The target was the YprB ribonuclease H-like domain-containing protein from bacteria.

Target sequence: MLQRTFMHIQGIGEKTEKRIWSKGIATWQDFLDWPGPVFSSGRDRVIRAALEESLVHLDDPAYFKKLLPSNQSWRMYRRFKGKTAFLDIETSGLDQDMHEITVIGVYDGQKVFSYVNGFNLPDFEIDIAEYDMVITFNGAMFDLPFIRRSFPSITLPEGHIDLMHALRKLGYRGGLKKIEKDLGISRGEDIDGLGGYEAVLLWRAWRNGDKAALDRLIAYNTADIVNLKPLMELAYDRLSSQTLAPLQ

Starting minibinder sequence: MREPKDIVRELLERLGYDVLSASQRTDPDEIPILVIMRRRGAPDPRDEQLFIRMTPEGRVVHVKLRRR

In silico complex, binder last:
């Protein structure tokens, strides 16, 4: 999808992008190779220069993140050679000034990594430095600010896709659990029905001596990050089809 | 015994960096190392983050440099 995108270029919105495609210009290279004018000679020159700059930055998620609206960040999925982390945090409460991170989960598409407060939470700052892209649900407003507060010197991956924005563009609203149910994505019965407040209570129970509570909290967090991948795949496929569909 | 992060720090300091921090995770299979450093004598010095993933045998598997 990324090299079929033109709306990251100043002055090109979704309607103009669809007009480019309707002329038979599918990709950046097709535009660069196009034998005649697409718009005006002046406008075409600006677009060609922007496409050449885009080709220089093909492995630079930060370049496209700055140029795309947040609800269009899904176009970056599967386009960079680096590692992608599906990420979710658990906290002792919502206020990052009053509360702490209890668990960070990272799923790389194959393995789950759990970073637990009091055990290995500092290892997250080391490990996340290998990643180029982070995929979250509502992480722009919650997870990433909370992480930056808890790890003041951290440099997070420059690429970010917030699935909440992508799923809203498809008409799916509410929390992650509701959207998973609407889409028929199972969490397994042991952890089904858990909410964010219950995760706070599980941490308190752990701190008060309930050893099983931590295992349940980790299992809850693991289910969230593992389910982000099929959600990202579904959002990418549906948004690509909608976006590439001809105007009626 | 010398930790991999301490060897990396020494090499970077000899290459003209000030190492602000060096951290590693201990894992039997892989050793991820994170270094925060600053190039000496640069006209506009910025902190740089160097990630290195090594094998226990000392083979470098992945290197990633990021400016902050």
């Amino acid at each position: 999808m990324l090299q079929r995108t033109f709306m990251h270029i100043q002055g090109i919105g979704e309607k103009t992008e669809k007009r480019i495609w309707s002329k038979g210009i599918a990709t950046w290279q097709d535009f660069l190779d196009w034998p005649g004018p697409v718009f005006s000679s002046g406008r075409d020159r600006v677009i060609r220069a922007a496409l050449e700059e885009s080709l220089v930055h093909l492995d630079d998620p930060a370049y496209f993140k700055k140029l795309l609206p947040s609800n269009q960040s899904w176009r970056m999925y599967r386009r960079f050679k680096g590692k992608t982390a599906f990420l979710d945090i658990e906290t002792s409460g919502l206020d990052q000034d009053m509360h702490e991170i209890t668990v960070i989960g990272v799923y790389d598409g194959q393995k789950v990594f759990s970073y637990v407060n009091g055990f290995n939470l500092p290892d997250f700052e080391i490990d996340i430095a290998e990643y180029d892209m982070v995929i979250t649900f509502n992480g722009a407003m919650f997870d990433l600010p909370f992480i930056r507060r808890s790890f003041p010197s951290i440099t997070l991956p420059e690429g970010h896709i917030d699935l909440m924005h992508a799923l809203r563009k498809l008409g799916y609203r509410g929390g992650l659990k509701k959207i998973e149910k609407d889409l028929g994505i199972s969490r397994g019965e042991d952890i089904d029905g858990l909410g964010g407040y219950e995760a706070v209570l599980l941490w308190r129970a752990w701190r008060n001596g309930d050893k099983a509570a931590l295992d349940r909290l980790i299992a809850y967090n693991t289910a969230d990050i593992v389910n982000l991948k099929p959600l990202m795949e579904l959002a990418y496929d549906r948004l690509s089809s909608q976006t590439l569909a001809p105007l009626q | 015994m010398r930790e991999p992060k301490d060897i990396v720090r020494e090499l970077l300091e000899r290459l003209g960096y000030d190492v602000l921090s060096a951290s590693q995770r201990t894992d039997p299979d892989e050793i991820p190392i994170l270094v925060i450093m600053r190039r000496r004598g640069a006209p506009d010095p910025r902190d740089e983050q160097l990630f290195i993933r090594m094998t226990p045998e000392g083979r470098v598997v992945h290197v990633k440099l990021r400016r902050r």

Every structure and every effect on binding described here was computed by a predictive model, and none was measured.

## Design 1: I33V+F51S

The double mutation I33V+F51S reduced predicted binding, and the starting design remained the current lead. Binder position 33, on strand 2, only grazed target I126 as either isoleucine or valine. On strand 3, F51 had rested against A129 and E130 of a target helix, whereas serine reached only A129. Binder H62 also lost its hydrogen bond to target E130, and new hydrogen bonds from binder T26 to target D123 did not compensate. Removing the aromatic ring seemed the likelier cause, although the mutations were not tested separately.

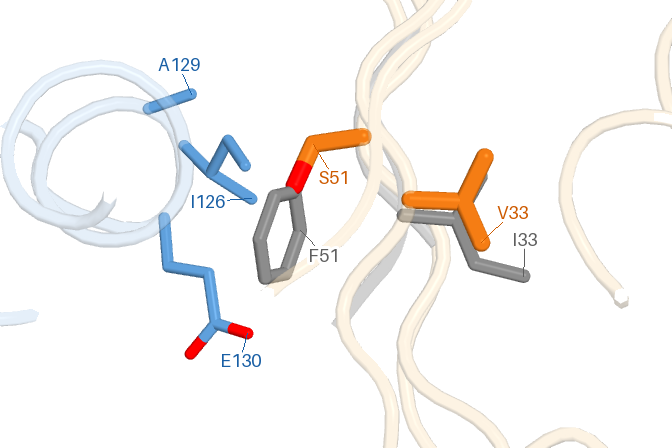
I33V+F51S beside target I126, A129 and E130, with old side chains in gray, new ones in orange and target residues in blue. Each close-up shows one of several predicted models, with close polar atoms joined by dashes; the text follows the consensus of the predictions, so the two can differ.

## Design 2: Q49L

Q49L was disfavored by the calculation and was dropped. The glutamine, on binder strand 3, had made only glancing contact with target A129 and T155. Leucine packed against T155, and binder K64 gained a hydrogen bond to the backbone of target Y131. However, binder L34 lost its packing on target E125, and binder R53 came near the similarly charged target K83. These shifts may have outweighed the added hydrophobic contact, but none stood out as a clear cause.

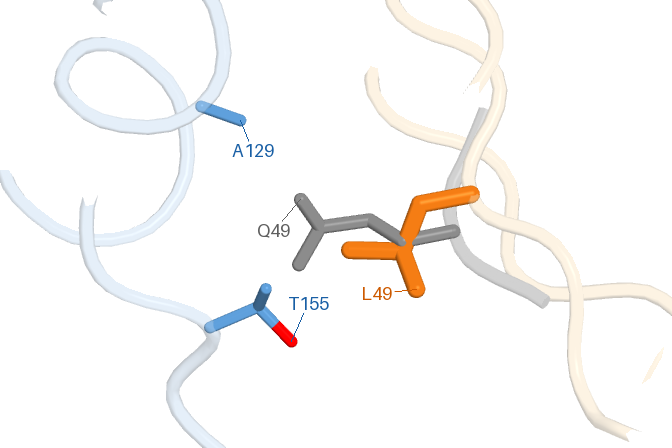
Q49L with target A129 and T155.

## Design 3: P32A+R66K

Predicted affinity increased with P32A+R66K, and this design became the current lead. On binder strand 2, the proline had packed against target I126, while the smaller alanine merely brushed I126 and D127. On strand 4, K66 kept the arginine's hydrogen bond to the backbone of target Y131 and added a salt bridge to target D132. Binder R53 again approached target K83, so that proximity did not preclude a gain. The new charge pair may have helped, as may replacing proline with a residue whose backbone fits more readily into a strand. Neither mutation could be credited alone.

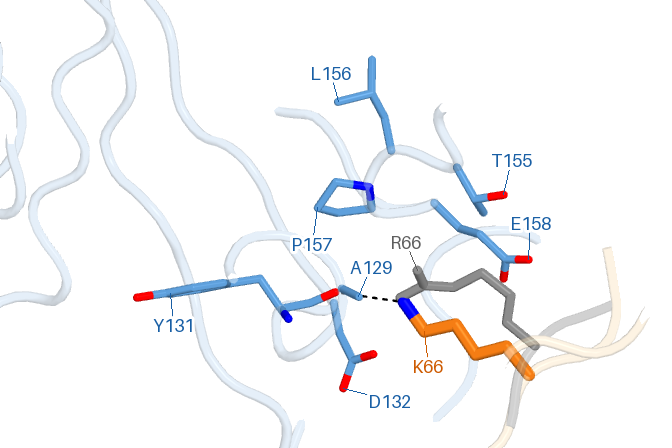
R66K with target A129, Y131, D132, T155, L156, P157 and E158.

## Design 4: H62F

H62F made the binder less likely to bind, by the model, and was not kept. The histidine, on binder strand 4, had both packed against target E130 and formed a hydrogen bond with it. Phenylalanine preserved the packing, but its ring has no polar group to offer a carboxylate. Binder L34 also lost contact with target A129. The result suggested that a hydrogen-bonding partner suited E130 better than a purely hydrophobic neighbor at this position.

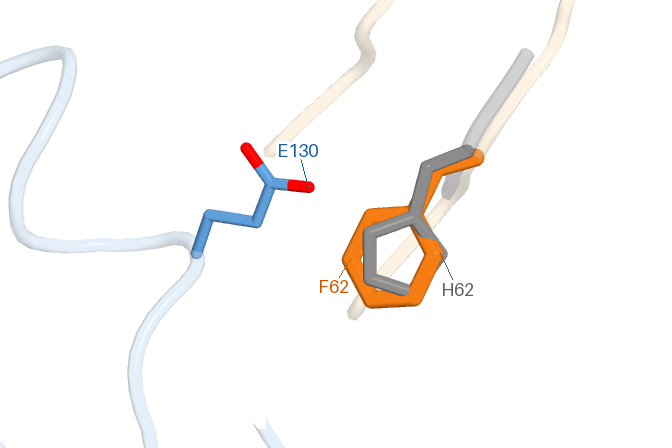
H62F next to target E130.

## Design 5: R25Y+K66Q

R25Y+K66Q was predicted to be severely damaging, so the current lead stood. Binder R25, on strand 1, had lain against target D123 and D127 and formed a salt bridge with D127. Binder K66 had paired with target D132 and bonded to the backbone of target Y131. The model could not place the mutant reliably, leaving its contacts unknown. Removing positive charges that faced acidic target residues was a plausible explanation, though the share of each mutation was unresolved.

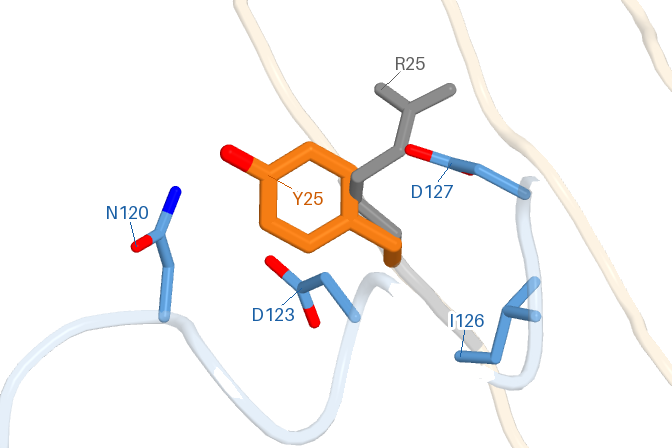
R25Y, with the variant superimposed on the earlier design's pose, near target N120, D123, I126 and D127.

## Design 6: E30D

The calculation favored E30D, which joined P32A+R66K in the current lead. Binder position 30, on strand 2, had no persistent contact with the target before or after the change, which shortened the side chain and preserved its negative charge. Elsewhere, binder K66 lost both its salt bridge to target D132 and its hydrogen bond to the backbone of target Y131. The contacts did not explain the improvement, but they did suggest that those K66 interactions were dispensable.

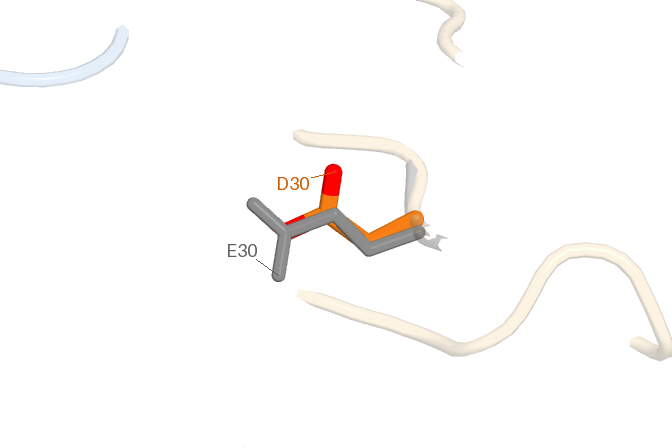
E30D, with no target residue near enough to be drawn.

## Design 7: R53E

Predicted affinity decreased sharply with R53E, and the mutation was discarded. From binder strand 3, the arginine had packed against target E130 and formed a salt bridge with it, despite lying near target K83. Glutamate gave up both interactions and put a negative charge beside E130, probably turning attraction into repulsion. Binder Q49 gained packing on target T155, and binder K66 recovered its bonds to target Y131 and D132, but these did not offset the charge reversal.

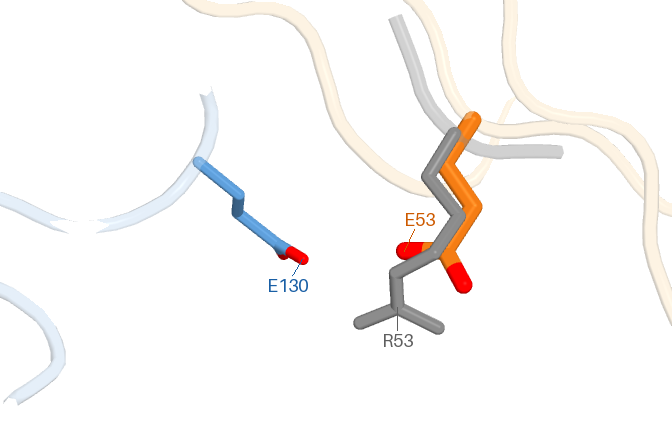
R53E next to target E130.

## Design 8: R25K

R25K reduced predicted binding relative to the current lead, which was retained. Lysine on binder strand 1 reproduced the arginine's packing on target D123 and D127 and its salt bridge to D127, and it also reached target I126. Binder R53 gained a salt bridge to D127 and was no longer close to target K83, while binder K66 regained its hydrogen bond to the backbone of target Y131. Nothing in these contacts accounted for the decline. Arginine's broad, flat guanidinium group may simply have fitted this acidic part of the helix better than lysine's compact amine.

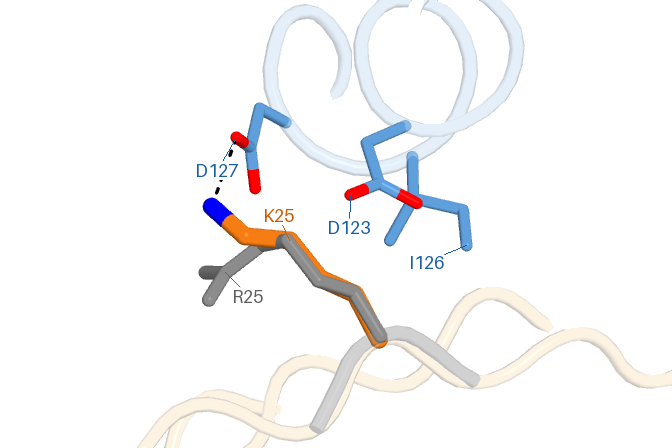
R25K with target D123, I126 and D127.

## Design 9: R53H

R53H was strongly disfavored by the calculation and was not carried forward. Histidine, shorter than arginine and mostly uncharged at neutral pH, made no lasting contact with the target, so the packing and salt bridge at target E130 disappeared. E130 also lost its hydrogen bond from binder H62 and its packing with binder K64. New contacts from binder Q49 to target A129 and T155, and from binder K66 to target Y131, did not rescue the design. Together with R53E, this implied that position 53 needed to engage E130 and that merely avoiding repulsion was insufficient.

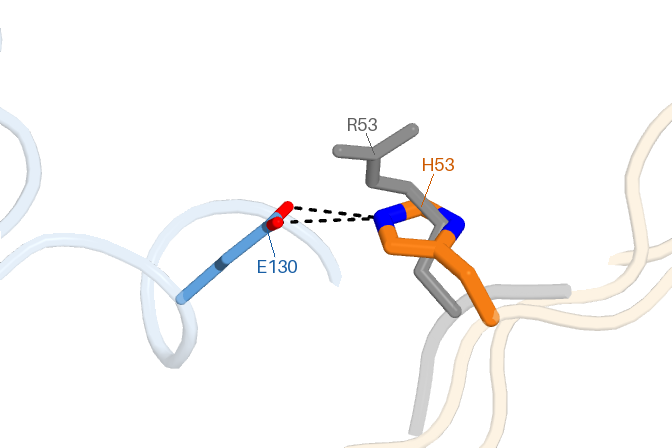
R53H with target E130.

## Design 10: Q24K+F51I

With Q24K+F51I, the binder was far less likely to bind, by the model, and neither mutation was kept. In the current lead, Q24 on strand 1 had only skimmed target I126, whereas F51 had covered target I126, A129 and E130. No dependable binding arrangement emerged for the mutant. Isoleucine is hydrophobic, but its branched side chain cannot reproduce the flat face of a phenyl ring. That made F51I the stronger suspect, without excluding a contribution from Q24K.

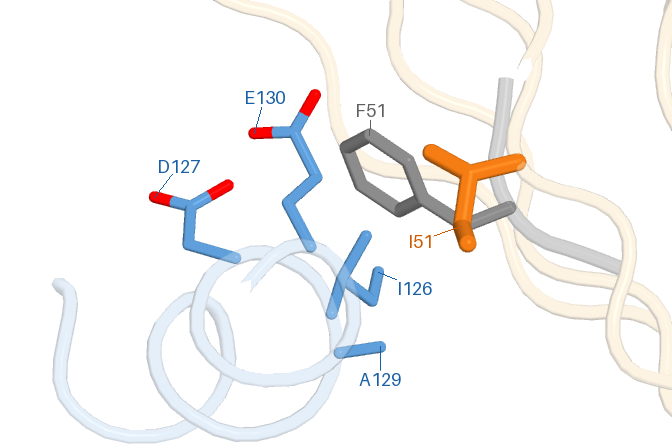
F51I with target I126, D127, A129 and E130.

## Design 11: A32P+L34Y

A32P+L34Y greatly reduced predicted binding, leaving the current lead in place. Both positions lay on binder strand 2, where the restored proline again packed against target I126. L34 had contacted target I126 and A129. Tyrosine kept those contacts, extended to target E125 and T155, and formed hydrogen bonds with the T155 side chain and the backbone of target S153 and T155.

Meanwhile, binder R25 lost its packing on target D127, binder F51 lost its packing on I126, and binder R68 lost its hydrogen bond to the S153 backbone. The larger tyrosine may have gained its contacts at the expense of these residues. The proline could also have contributed, since its removal had been part of an earlier improvement.

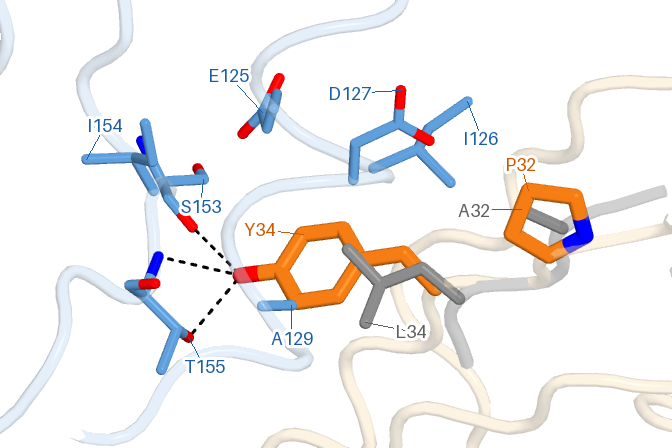
A32P+L34Y with target E125, I126, D127, A129, S153, I154 and T155.

## Design 12: F51W

F51W was predicted to be highly damaging and was set aside. Tryptophan still packed against target A129 and E130, but it exchanged the phenylalanine's packing on target I126 for a hydrogen bond to that residue's backbone. Binder R53 stopped packing against E130 and was no longer near target K83, and binder H62 lost its hydrogen bond to E130. Aromatic character alone was evidently not enough, perhaps because the bulkier indole disturbed the side chains gathered around E130.

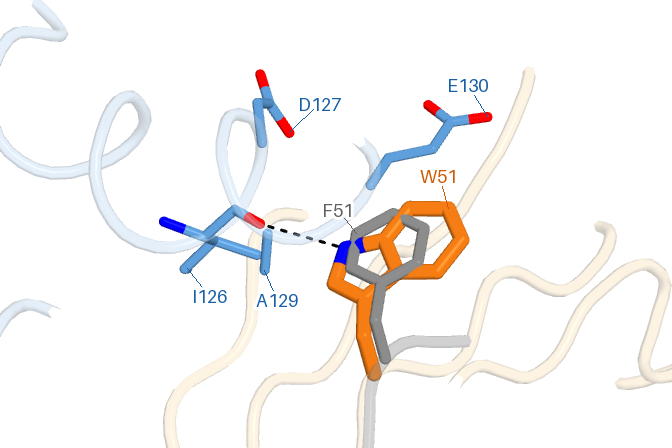
F51W with target I126, D127, A129 and E130.

## Design 13: K64N

Predicted binding was essentially unchanged by K64N, and the current lead kept its lysine. On binder strand 4, K64 had packed against target E130, bonded to the backbone of target Y131 and formed a salt bridge with target D132. Asparagine instead made hydrogen bonds to D132 and to the backbone of target A129 and E130. Binder K66 took up the Y131 hydrogen bond and the D132 salt bridge, and binder H62 gained packing on target K83. The mutation was probably tolerated because asparagine supplied alternative polar contacts while a nearby lysine supplied the charge.

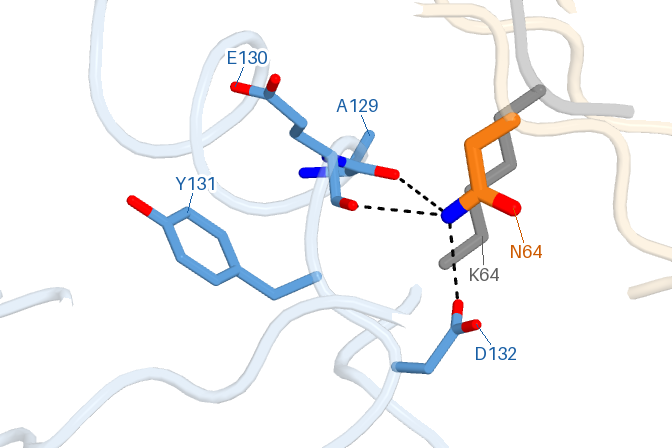
K64N with target A129, E130, Y131 and D132.

## Design 14: F51N

The calculation strongly disfavored F51N, and the current lead was unchanged. The small, polar asparagine retained packing on target E130 but no longer covered target I126 or A129. Binder R53 and H62 both lost their packing on E130, and H62 lost its hydrogen bond as well. Bonds gained from binder Q49 to the A129 backbone and from binder K66 to target D132 did not make up the difference. Across the serine, isoleucine, tryptophan and asparagine variants, the simplest reading was that phenylalanine both fitted the helix surface and supported its neighbors.

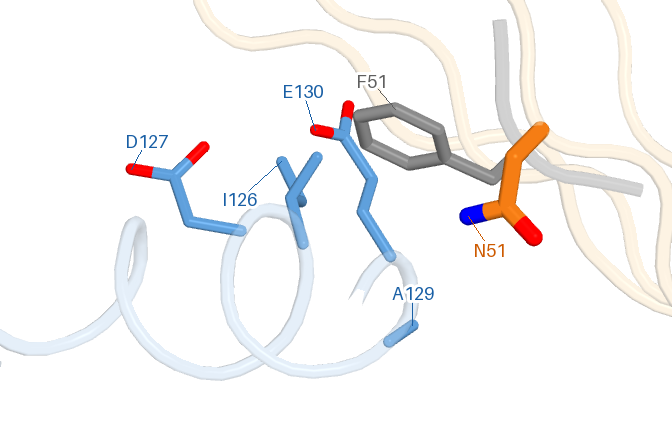
F51N with target I126, D127, A129 and E130.

## Design 15: L34N+K66E

Predicted affinity decreased steeply with L34N+K66E, and the pair was rejected. Binder N34 still packed against target A129 and formed a hydrogen bond to target T155, but it lacked leucine's hydrophobic contact with target I126. Binder K66 had only lightly touched the target loop from T155 to E158, whereas glutamate placed a negative charge near target D132. Binder R68 lost its hydrogen bonds to target S153 and T155, although binder R25 gained contact with I126 and binder Q49 with A129 and T155. Poorer hydrophobic packing, charge repulsion and the release of R68 could all have contributed.

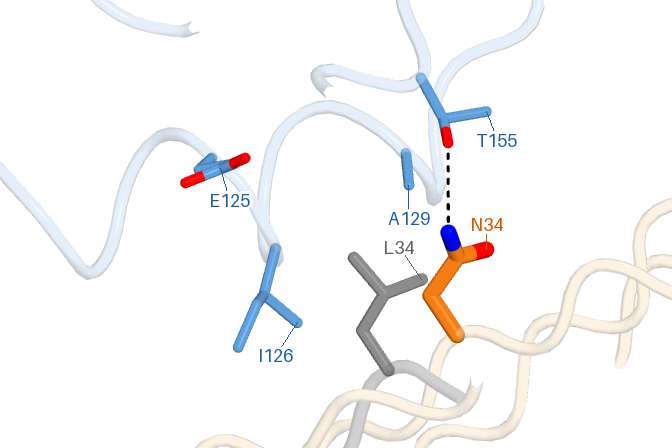
L34N with target E125, I126, A129 and T155.

## The resulting design and the target's preferences

The best design overall was design 6, which carried E30D+P32A+R66K. Its predicted binding was greatly improved over the start, and its interface was modelled with confidence.

Final sequence: MREPKDIVRELLERLGYDVLSASQRTDPDDIAILVIMRRRGAPDPRDEQLFIRMTPEGRVVHVKLKRR

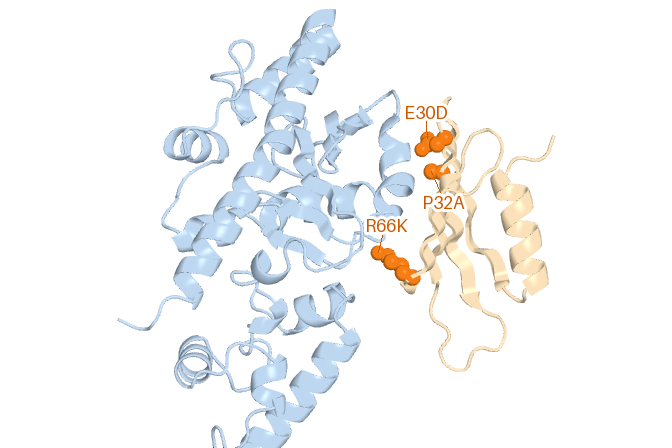
The whole final complex, with the target in pale blue, the binder in pale orange and the side chains changed by E30D+P32A+R66K as orange spheres.

The predictions favored a binder that covered target I126 and A129 with closely fitting hydrophobic side chains and met the surrounding acidic residues with positive or hydrogen-bonding groups. At the center, they favored phenylalanine at binder position 51 and, on less direct evidence, leucine at 34, with S23 also resting on target I126. Target E130 was best served by arginine at binder position 53 and histidine at 62, and target D123 and D127 by arginine at 25, even over lysine. Near target D132, binder position 64 accepted lysine or asparagine when K66 was present. Binder R68, in a loop, bonded to target S153 and T155 but was never mutated. Binder D30, A32 and K66 were favored despite making little or no direct contact, the latter two having been introduced only as a pair.

The predictions argued against acidic side chains facing target E130 or D132, against removing the binder's charges at 25 and 53 or its polar ring at 62, and against leucine at 49. They also disfavored every design that altered the size or polarity of binder F51 or L34. Preserving the fit around target I126 and E130 appeared to matter more than adding new contacts.